# Nanobody Changes on a PqqD Family Protein, Trial by Trial

The target is a PqqD family protein from *Lysobacter daejeonensis*. PqqD proteins are best known as peptide-binding partners in the making of the cofactor PQQ.

Target sequence: MASNAHLSPDVRMQVTGTESVLLDLRSERYFGLNAVGTRVWQLLTANPSLQAAHQAVLQEYEVGADQLAQDMLTLVAQLAEAGLLTLDA

The binder is a nanobody, numbered here sequentially along the chain rather than by an antibody scheme.

Starting design: QVQLVESGGGLVQAGGSLRLACIASGRTSSINAMAWFRQAPGKEREFVAAIFRSGGNAYYGESVKGRFTISRDNAKNTVYLQMNRLKPEDTAVYFCAASTGGVIDISPSPSYDFWGQGTQVTVSS

Modelled complex:
């Protein structure tokens, strides 16, 4: 798992229930996040550590640690491909 | 591996309705989002609607908002697209897509992991 994810400063989030919509002000494109993705984004706003976000979500959701790690890697890869965050090596 | 099969397409008069279904099979527990896209001849693929497996919110393209409704039946691994008040400009091949990630990407770029073969919808004037 990459150690840090750095959120783009040009992305705005609007939360609706447990889900959210991200607006990228540079591209003017919208993206939907599910509940876990919304929570991960919020955690990364305060702390870029993916390990810390993983631990926080484990405490909040009933999910296996390995499955969550895989889901988080998929999530951050999708967000990075869309230009919404960057990953450290 | 996941396979997606669309059904319910056909010919319909303007103002009419159709209901599309997309049935997922295989390792469907890994699917986190399902979506509908459409493509008319000579045009780019267009986002139609999407829904998360676990969420209650649905997401729609501007051209279909208020006319189309996406829904899901998790027990059957199926998503539906109810298309009302159809217009000739809704004529397209409709594709089902699925993602293992927690992001709904409405761009024309293919960010979804799995795609169906498509079902034709033709709306006559």
């Amino acid at each position: 798992m990459a150690s840090n994810a750095h959120l783009s400063p040009d992305v705005r989030m609007q939360v609706t229930g447990t889900e959210s919509v991200l607006l990228d002000l540079r591209s003017e494109r919208y993206f939907g996040l599910n509940a876990v993705g919304t929570r991960v984004w919020q955690l990364l706003t305060a702390n870029p550590s993916l390990q810390a976000a993983h631990q926080a979500v484990l405490q909040e959701y009933e999910v296996g640690a390995d499955q969550l790690a895989q889901d988080m890697l998929t999530l951050v890869a999708q967000l990075a491909e869309a230009g919404l965050l960057t990953l450290d090596a | 591996q996941v396979q997606l099969v669309e059904s319910g397409g056909g010919l319909v008069q303007a103002g009419g309705s159709l209901r599309l279904a997309c049935i997922a099979s295989g390792r469907t527990s890994s699917i986190n989002a399902m979506a509908w896209f459409r493509q008319a001849p000579g045009k780019e693929r267009e986002f139609v609607a999407a829904i998360f497996r676990s969420g209650g919110n649905a997401y729609y393209g501007e051209s279909v908002k208020g006319r189309f409704t996406i829904s899901r039946d998790n027990a059957k691994n199926t998503v539906y697209l109810q298309m009302n008040r159809l217009k000739p400009e809704d004529t397209a091949v409709y594709f089902c897509a699925a993602s293992t990630g927690g992001v709904i990407d409405i761009s024309p770029s293919p960010s979804y992991d799995f795609w169906g073969q498509g079902t034709q919808v033709t709306v006559s004037s």

In its modelled pose, the nanobody uses two loops. CDR2 sits by the target strand holding Thr16 and Glu19: the side chain of binder Asn57 hydrogen-bonds to Glu19 and to the backbone of Thr16, Tyr59 hydrogen-bonds to Glu19, and Phe52 covers Glu19, Gly32, Leu33 and Asn34. CDR3 runs along the neighboring strand, Arg29 to Leu33, and reaches a helix. There Val103 rests on Phe31, Leu33, Gln78 and Leu79, while Asp105 forms a salt bridge with Arg29.

The structures and the effects described here all come from a prediction model's view of the interface, and no experiment has confirmed any of them.

Each trial altered the best design so far, called the baseline.

## Trial 1: N57G

The change replaced Asn57, in CDR2, with glycine. It is expected to hurt binding badly, so the baseline stayed as it was.

Asn57 had hydrogen-bonded to the target's Glu19 and to the backbone of Thr16. With glycine, the model could not settle on a trustworthy placement. A likely reason is that glycine has no side chain with which to make either bond.

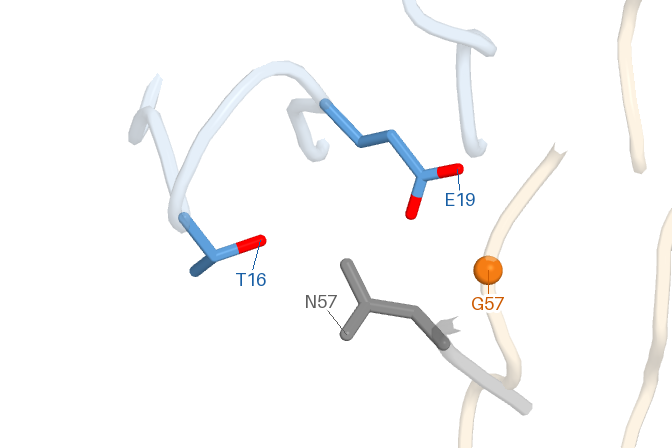
N57G in close-up, with the old side chain gray, the new one orange, and the target's Thr16 and Glu19 blue. Dashes in these pictures mark polar contacts in a single prediction; the text follows the consensus of the predictions, so the two can differ.

## Trial 2: D105E

This change lengthened an acidic side chain in CDR3, aspartate to glutamate. It is predicted to be neutral, and the baseline was kept.

Glu105 held the same salt bridge with the target's Arg29 and still lay against Phe31. Nearby, binder Ile106 gained contact with Val21 while Tyr59 lost its contact with Gly32. The preserved negative charge probably explains why so little changed.

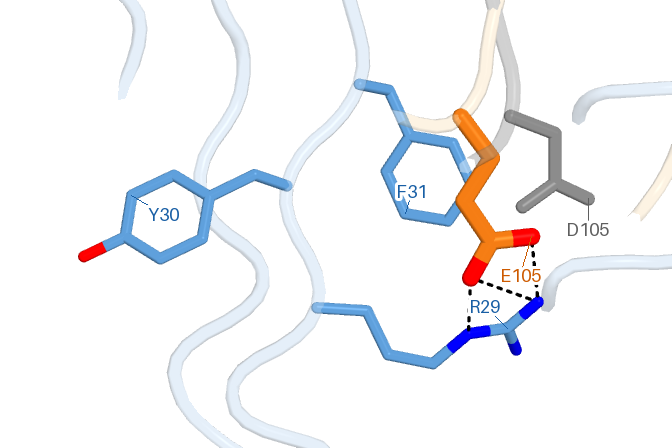
D105E beside the target's Arg29, Tyr30 and Phe31.

## Trial 3: G55R

Here Gly55, in CDR2, became arginine. The variant is a much poorer predicted binder than the baseline, which was retained.

Gly55 had only grazed the target's Glu19. Arginine might have been hoped to pair with that acid, but the model found no reliable pose. The long side chain may simply be too large for this spot.

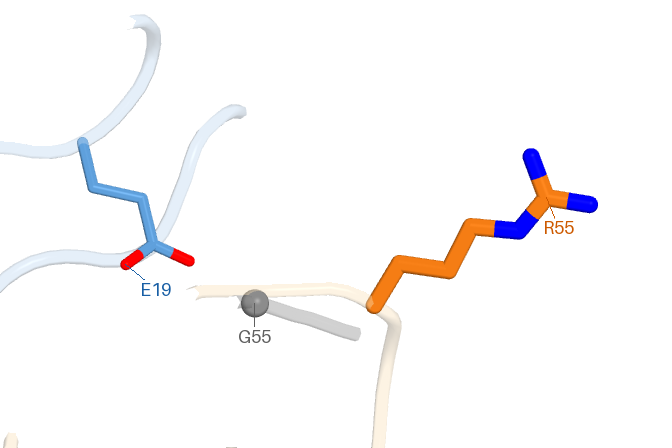
G55R near the target's Glu19.

## Trial 4: N57D + T100S + S107T

Three changes came together: one at Asn57 in CDR2, and two in CDR3. The combination is predicted to be deleterious, though less drastically than N57G, and the baseline did not move.

Before, Asn57 bonded to Glu19 and Thr16, Thr100 lightly touched Thr74, and Ser107 hydrogen-bonded to Arg29. No dependable pose emerged afterward. Asp57 would put a negative charge near the target's negative Glu19, a plausible problem, but the trial cannot separate the three effects.

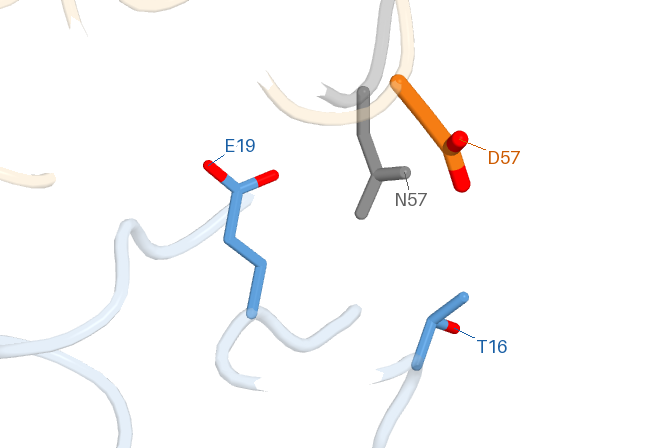
N57D near the target's Thr16 and Glu19.

## Trial 5: V103L

This change gave CDR3 a slightly larger hydrophobic side chain, leucine in place of valine. It is expected to help greatly, and the V103L design became the new baseline.

Leu103 kept all of valine's neighbors on the target: Phe31, Leu33, Gln78 and Leu79. The backbones of Leu103 and Gly102 also gained hydrogen bonds to Gln78. The larger side chain probably fills this greasy patch better.

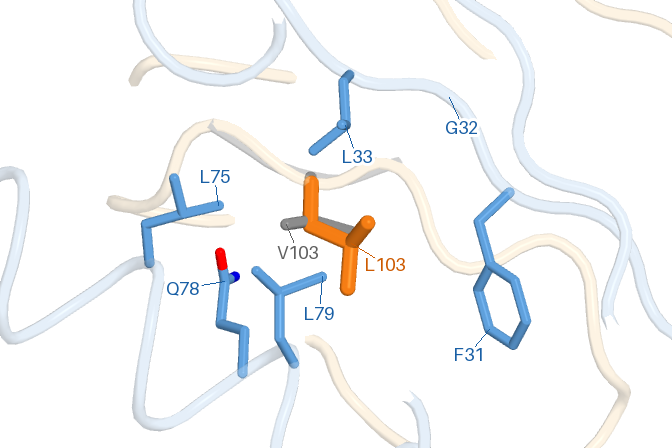
V103L among the target's Phe31, Gly32, Leu33, Leu75, Gln78 and Leu79.

## Trial 6: T100Q + S107I + S111D

All three changes fell in CDR3, on top of V103L. Together they make a poorer predicted binder, so the baseline held.

The binder shifted in its modelled pose. Ile107 gained a backbone-to-backbone hydrogen bond with the target's Gly32, and Leu103 found new contacts with Asn34 and Val63. Against that, Ser99 lost its hydrogen bond to Gln78, and Gly102 lost its backbone bonds to Asn34 and Gln78. Gln100 and Asp111 made no lasting contact. The lost bonds may outweigh the gains, but no single change can be blamed.

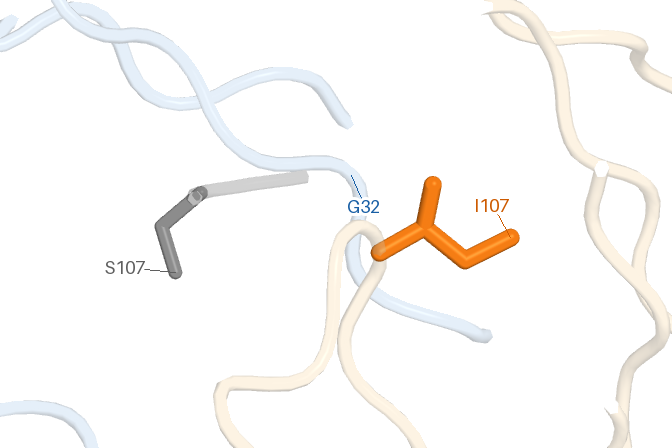
S107I near the target's Gly32, with the old binder laid onto the new pose.

## Trial 7: G102A

Gly102, in CDR3, gained a single methyl group by becoming alanine. This is expected to hurt, and the baseline remained in place.

Ala102 kept its backbone-to-backbone hydrogen bond with the target's Asn34 and touched Leu75. However, the backbone bonds from positions 102 and 103 to Gln78 both disappeared. Even a small side chain seems to disturb this close stretch of backbone.

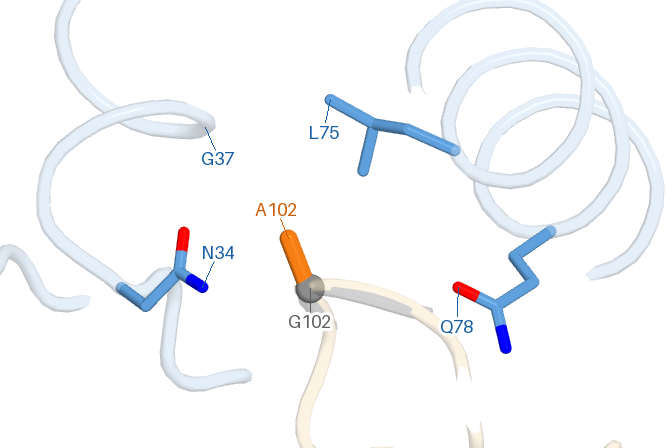
G102A near the target's Asn34, Gly37, Leu75 and Gln78.

## Trial 8: S99G + T100S + G101L

These changes altered three consecutive CDR3 residues. The result is a far poorer predicted binder, and the baseline was unchanged.

Ser99 had hydrogen-bonded to the target's Gln78, while Thr100 and Gly101 made only light contact with the helix. The altered loop had no confident placement. Losing the serine's polar group and adding a bulky leucine are both possible causes, and the trial does not tell them apart.

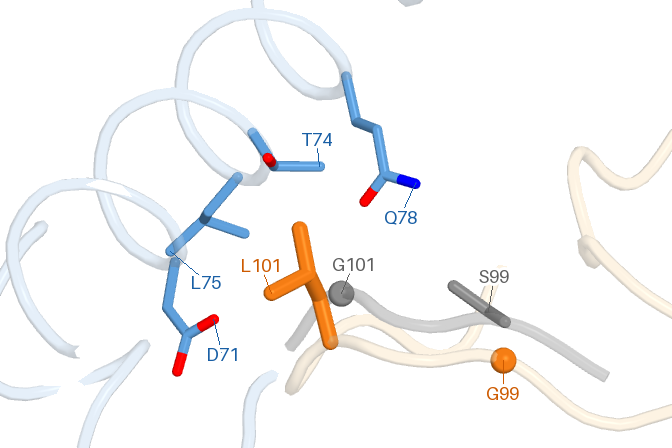
G101L and S99G near the target's Asp71, Thr74, Leu75 and Gln78.

## Trial 9: I104H

In the middle of CDR3, isoleucine became histidine. The change is predicted to be strongly deleterious, and the baseline carried on.

Ile104 had rested on the target's Gly32 and shared a backbone-to-backbone hydrogen bond with it. With histidine, the model no longer offered a pose worth trusting. The swap of a greasy side chain for a more polar one may be the reason.

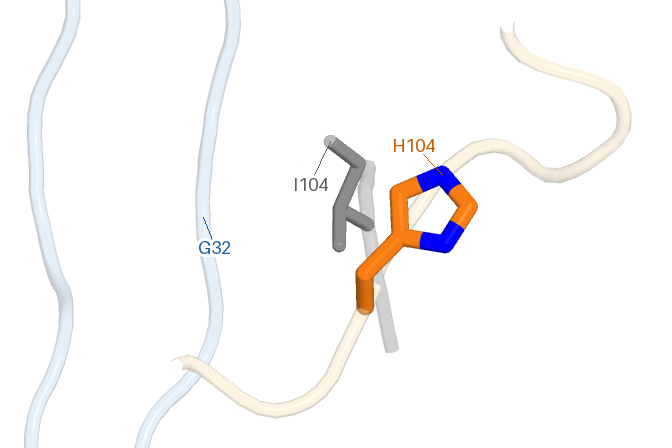
I104H near the target's Gly32.

## Trial 10: F52P

This change removed the aromatic ring of Phe52, in CDR2, in favor of proline. It is expected to hurt severely, so the baseline was not replaced.

Phe52 had covered the target's Glu19, Gly32, Leu33 and Asn34. Pro52 held on to none of them, and the pose shifted. Asn57 lost its bond to Glu19, and the backbone bonds to Gln78 went too. Proline probably offers too little surface to stand in for the ring.

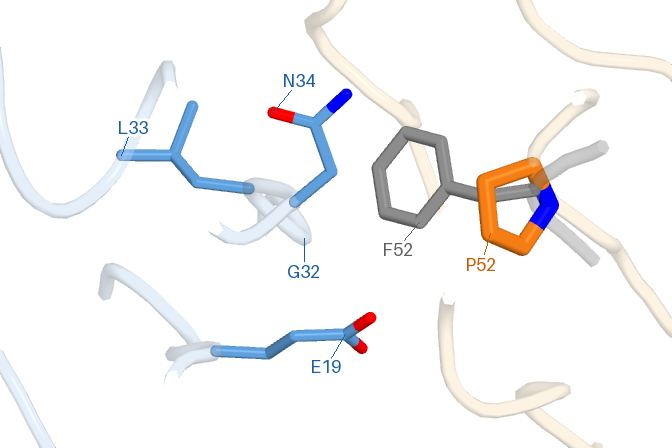
F52P near the target's Glu19, Gly32, Leu33 and Asn34.

## Trial 11: G55H

Gly55 changed again, this time to histidine. The variant is a much poorer predicted binder, and the baseline stood.

His55 touched the target's Glu19 as lightly as glycine had, and Ile106 even gained a backbone-to-backbone hydrogen bond with Tyr30. These contacts do not explain so large a predicted loss.

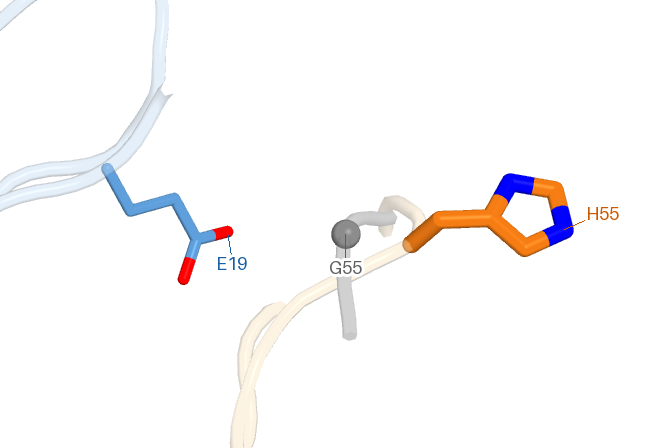
G55H near the target's Glu19.

## Trial 12: F52L

Phe52 now became leucine, which is still hydrophobic but not aromatic. It too is predicted to be highly deleterious, leaving the baseline alone.

Leu52 kept no steady contact with the target, and the pose moved. Asn57 lost its contacts with Glu19, and Gly102 lost its backbone bond with Asn34. As with proline, the broad aromatic face was gone, which suggests that greasiness alone is not enough here.

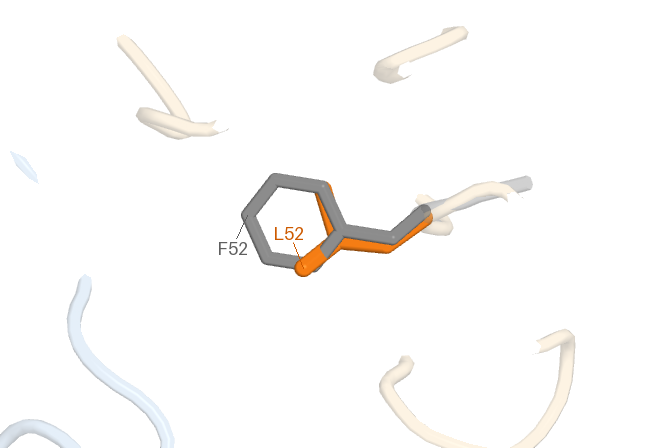
F52L with the old binder laid onto the new pose, where no target residue lies close enough to be drawn.

## Trial 13: G102R

At Gly102, the change was to arginine. It is expected to cost a great deal of binding, and the baseline was kept.

Gly102 had met the target through backbone bonds to Asn34 and Gln78. Arginine left the model without a convincing pose. Its bulk is the likely obstacle, in line with the milder predicted harm from alanine.

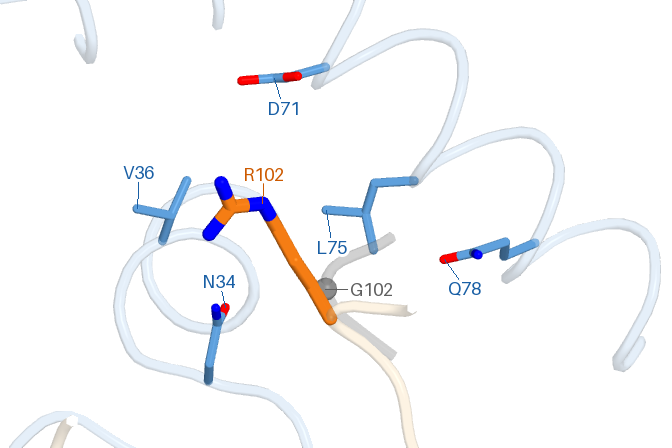
G102R near the target's Asn34, Val36, Asp71, Leu75 and Gln78.

## Trial 14: P110R

Late in CDR3, Pro110 became arginine. The design is a far poorer predicted binder, so the baseline stayed.

Pro110 had made no lasting contact. Arg110 lay close to the target's Arg29, and two positive charges repel. The pose shifted: Phe52 swapped its contacts with Glu19, Leu33 and Asn34 for one with Val21, while Ser54 picked up Glu19. The repulsion may have driven the shift.

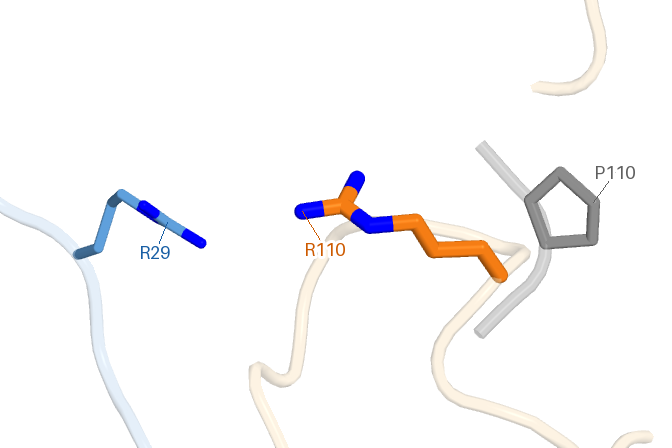
P110R near the target's Arg29, with the old binder laid onto the new pose.

## Trial 15: Y59R

Tyr59, in CDR2, became arginine. This is predicted to be deleterious, and the baseline was retained.

Tyr59 had hydrogen-bonded to the target's Glu19 and lain against Gly32. Arg59 touched Val21 instead, with no contact to Glu19 despite their opposite charges. The backbone bonds from Gly102 and Leu103 to Gln78 were also lost. Giving up tyrosine's mix of ring and polar group probably cost more than the new contact returned.

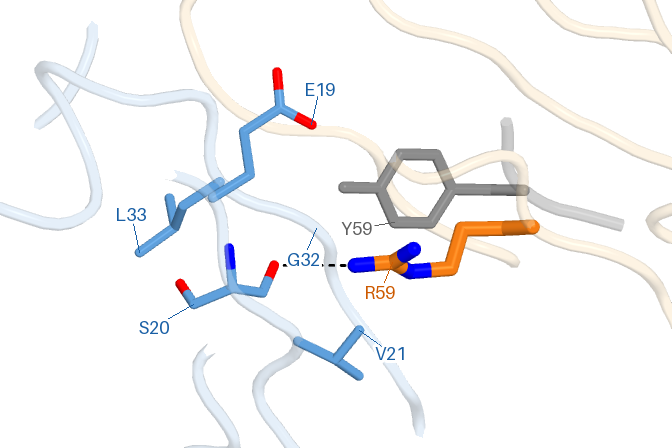
Y59R near the target's Glu19, Ser20, Val21, Gly32 and Leu33.

## Trial 16: G55N

Asparagine was placed at Gly55. It is expected to hurt greatly, and the baseline did not change.

Glycine's light touch on the target's Glu19 gave way to no reliable pose. Asparagine is uncharged and much smaller than arginine, so the difficulty seems to be having a side chain here rather than its charge.

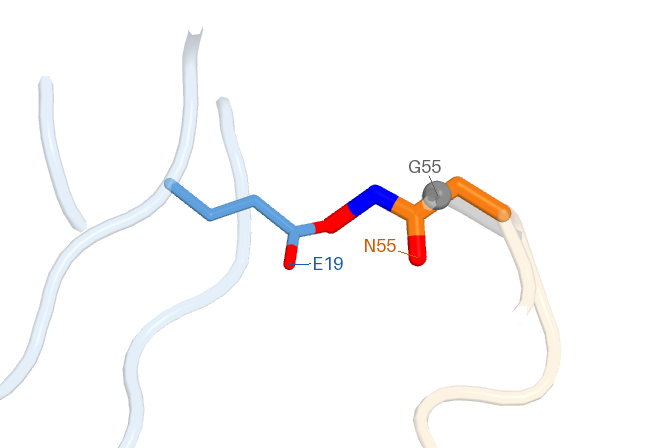
G55N near the target's Glu19.

## Trial 17: G102E

Gly102 became glutamate, reversing the charge tried with arginine. The variant is a much poorer predicted binder, and the baseline held firm.

Again the backbone bonds to the target's Asn34 and Gln78 gave way to an uncertain pose. Since both charges are predicted to do great harm, size is the simpler explanation.

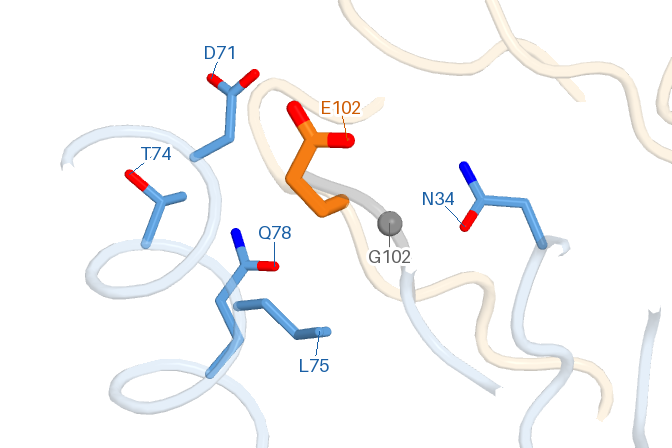
G102E near the target's Asn34, Asp71, Thr74, Leu75 and Gln78.

## Trial 18: N32H + D105E + I106F

This trial combined one CDR1 change with two in CDR3. The trio is predicted to be highly beneficial, and it became the new baseline.

Glu105 formed a salt bridge with the target's Arg29, where Asp105 in the previous baseline had only lain against Phe31. Phe106 spread over Val21, Tyr30, Phe31 and Gly32, far more than Ile106 had covered, and added a backbone-to-backbone bond with Tyr30. His32 barely reached Asn34 and Asp71. The broad aromatic ring may account for much of the gain, but only D105E had been tried alone, with a neutral prediction on the starting design.

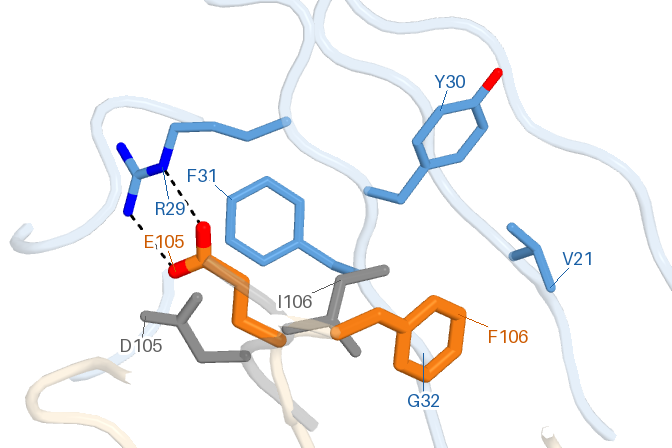
I106F and D105E near the target's Val21, Arg29, Tyr30, Phe31 and Gly32.

## Trial 19: E105S + F106Q + Y112K

Three CDR3 changes followed, two of them at positions just altered. Together they are expected to hurt badly, so the baseline was left as it was.

Ser105 lost the salt bridge with the target's Arg29. Gln106 touched only Arg29 and Tyr30, and Tyr59 lost its bond to Glu19. Lys112 did gain contact with Gln78. Trading a charge and an aromatic ring for small or polar groups fits the predicted loss, though the shares are unknown.

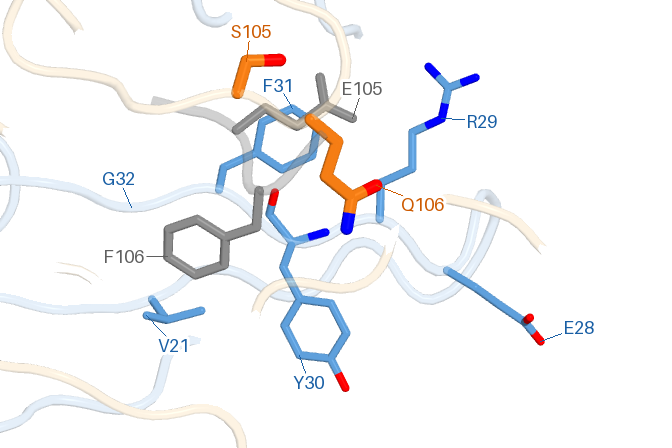
F106Q and E105S near the target's Val21, Glu28, Arg29, Tyr30, Phe31 and Gly32.

## The best design

The overall best is the design from trial 18, carrying V103L + N32H + D105E + I106F. It is a far better predicted binder than the starting design, with a confidently modelled interface.

Final design: QVQLVESGGGLVQAGGSLRLACIASGRTSSIHAMAWFRQAPGKEREFVAAIFRSGGNAYYGESVKGRFTISRDNAKNTVYLQMNRLKPEDTAVYFCAASTGGLIEFSPSPSYDFWGQGTQVTVSS

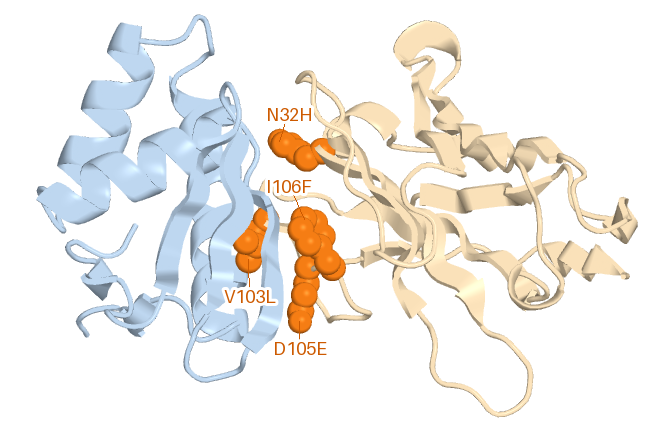
The whole final complex, with the target pale blue, the binder pale orange, and the side chains that differ from the start shown as orange spheres.

## What this target wants from a binder

The predictions favor a greasy, partly aromatic surface against the target's strands, framed by a few polar contacts. In CDR2, position 52 calls for phenylalanine, since neither leucine nor proline held its place. Position 57 favors asparagine, whose side chain bonds to Glu19 and the backbone of Thr16. Glycine there is predicted to be much worse, and aspartate was tested only in company. Tyrosine suits position 59 better than arginine.

In CDR3, leucine at 103 is favored over valine against Phe31, Leu33, Gln78 and Leu79. Isoleucine at 104 is favored over histidine. Position 105 suits an acid facing Arg29, with aspartate and glutamate predicted about equal when compared alone. Phenylalanine at 106 looks promising over Val21, Tyr30, Phe31 and Gly32, but its support comes from combined changes. So does the case for keeping Ser99, which bonds to Gln78.

Two glycines are best left bare. Every side chain tried at 55 or 102 is predicted to hurt, with alanine at 102 the mildest. Positive charge near Arg29 is also best avoided, as arginine at 110 suggests.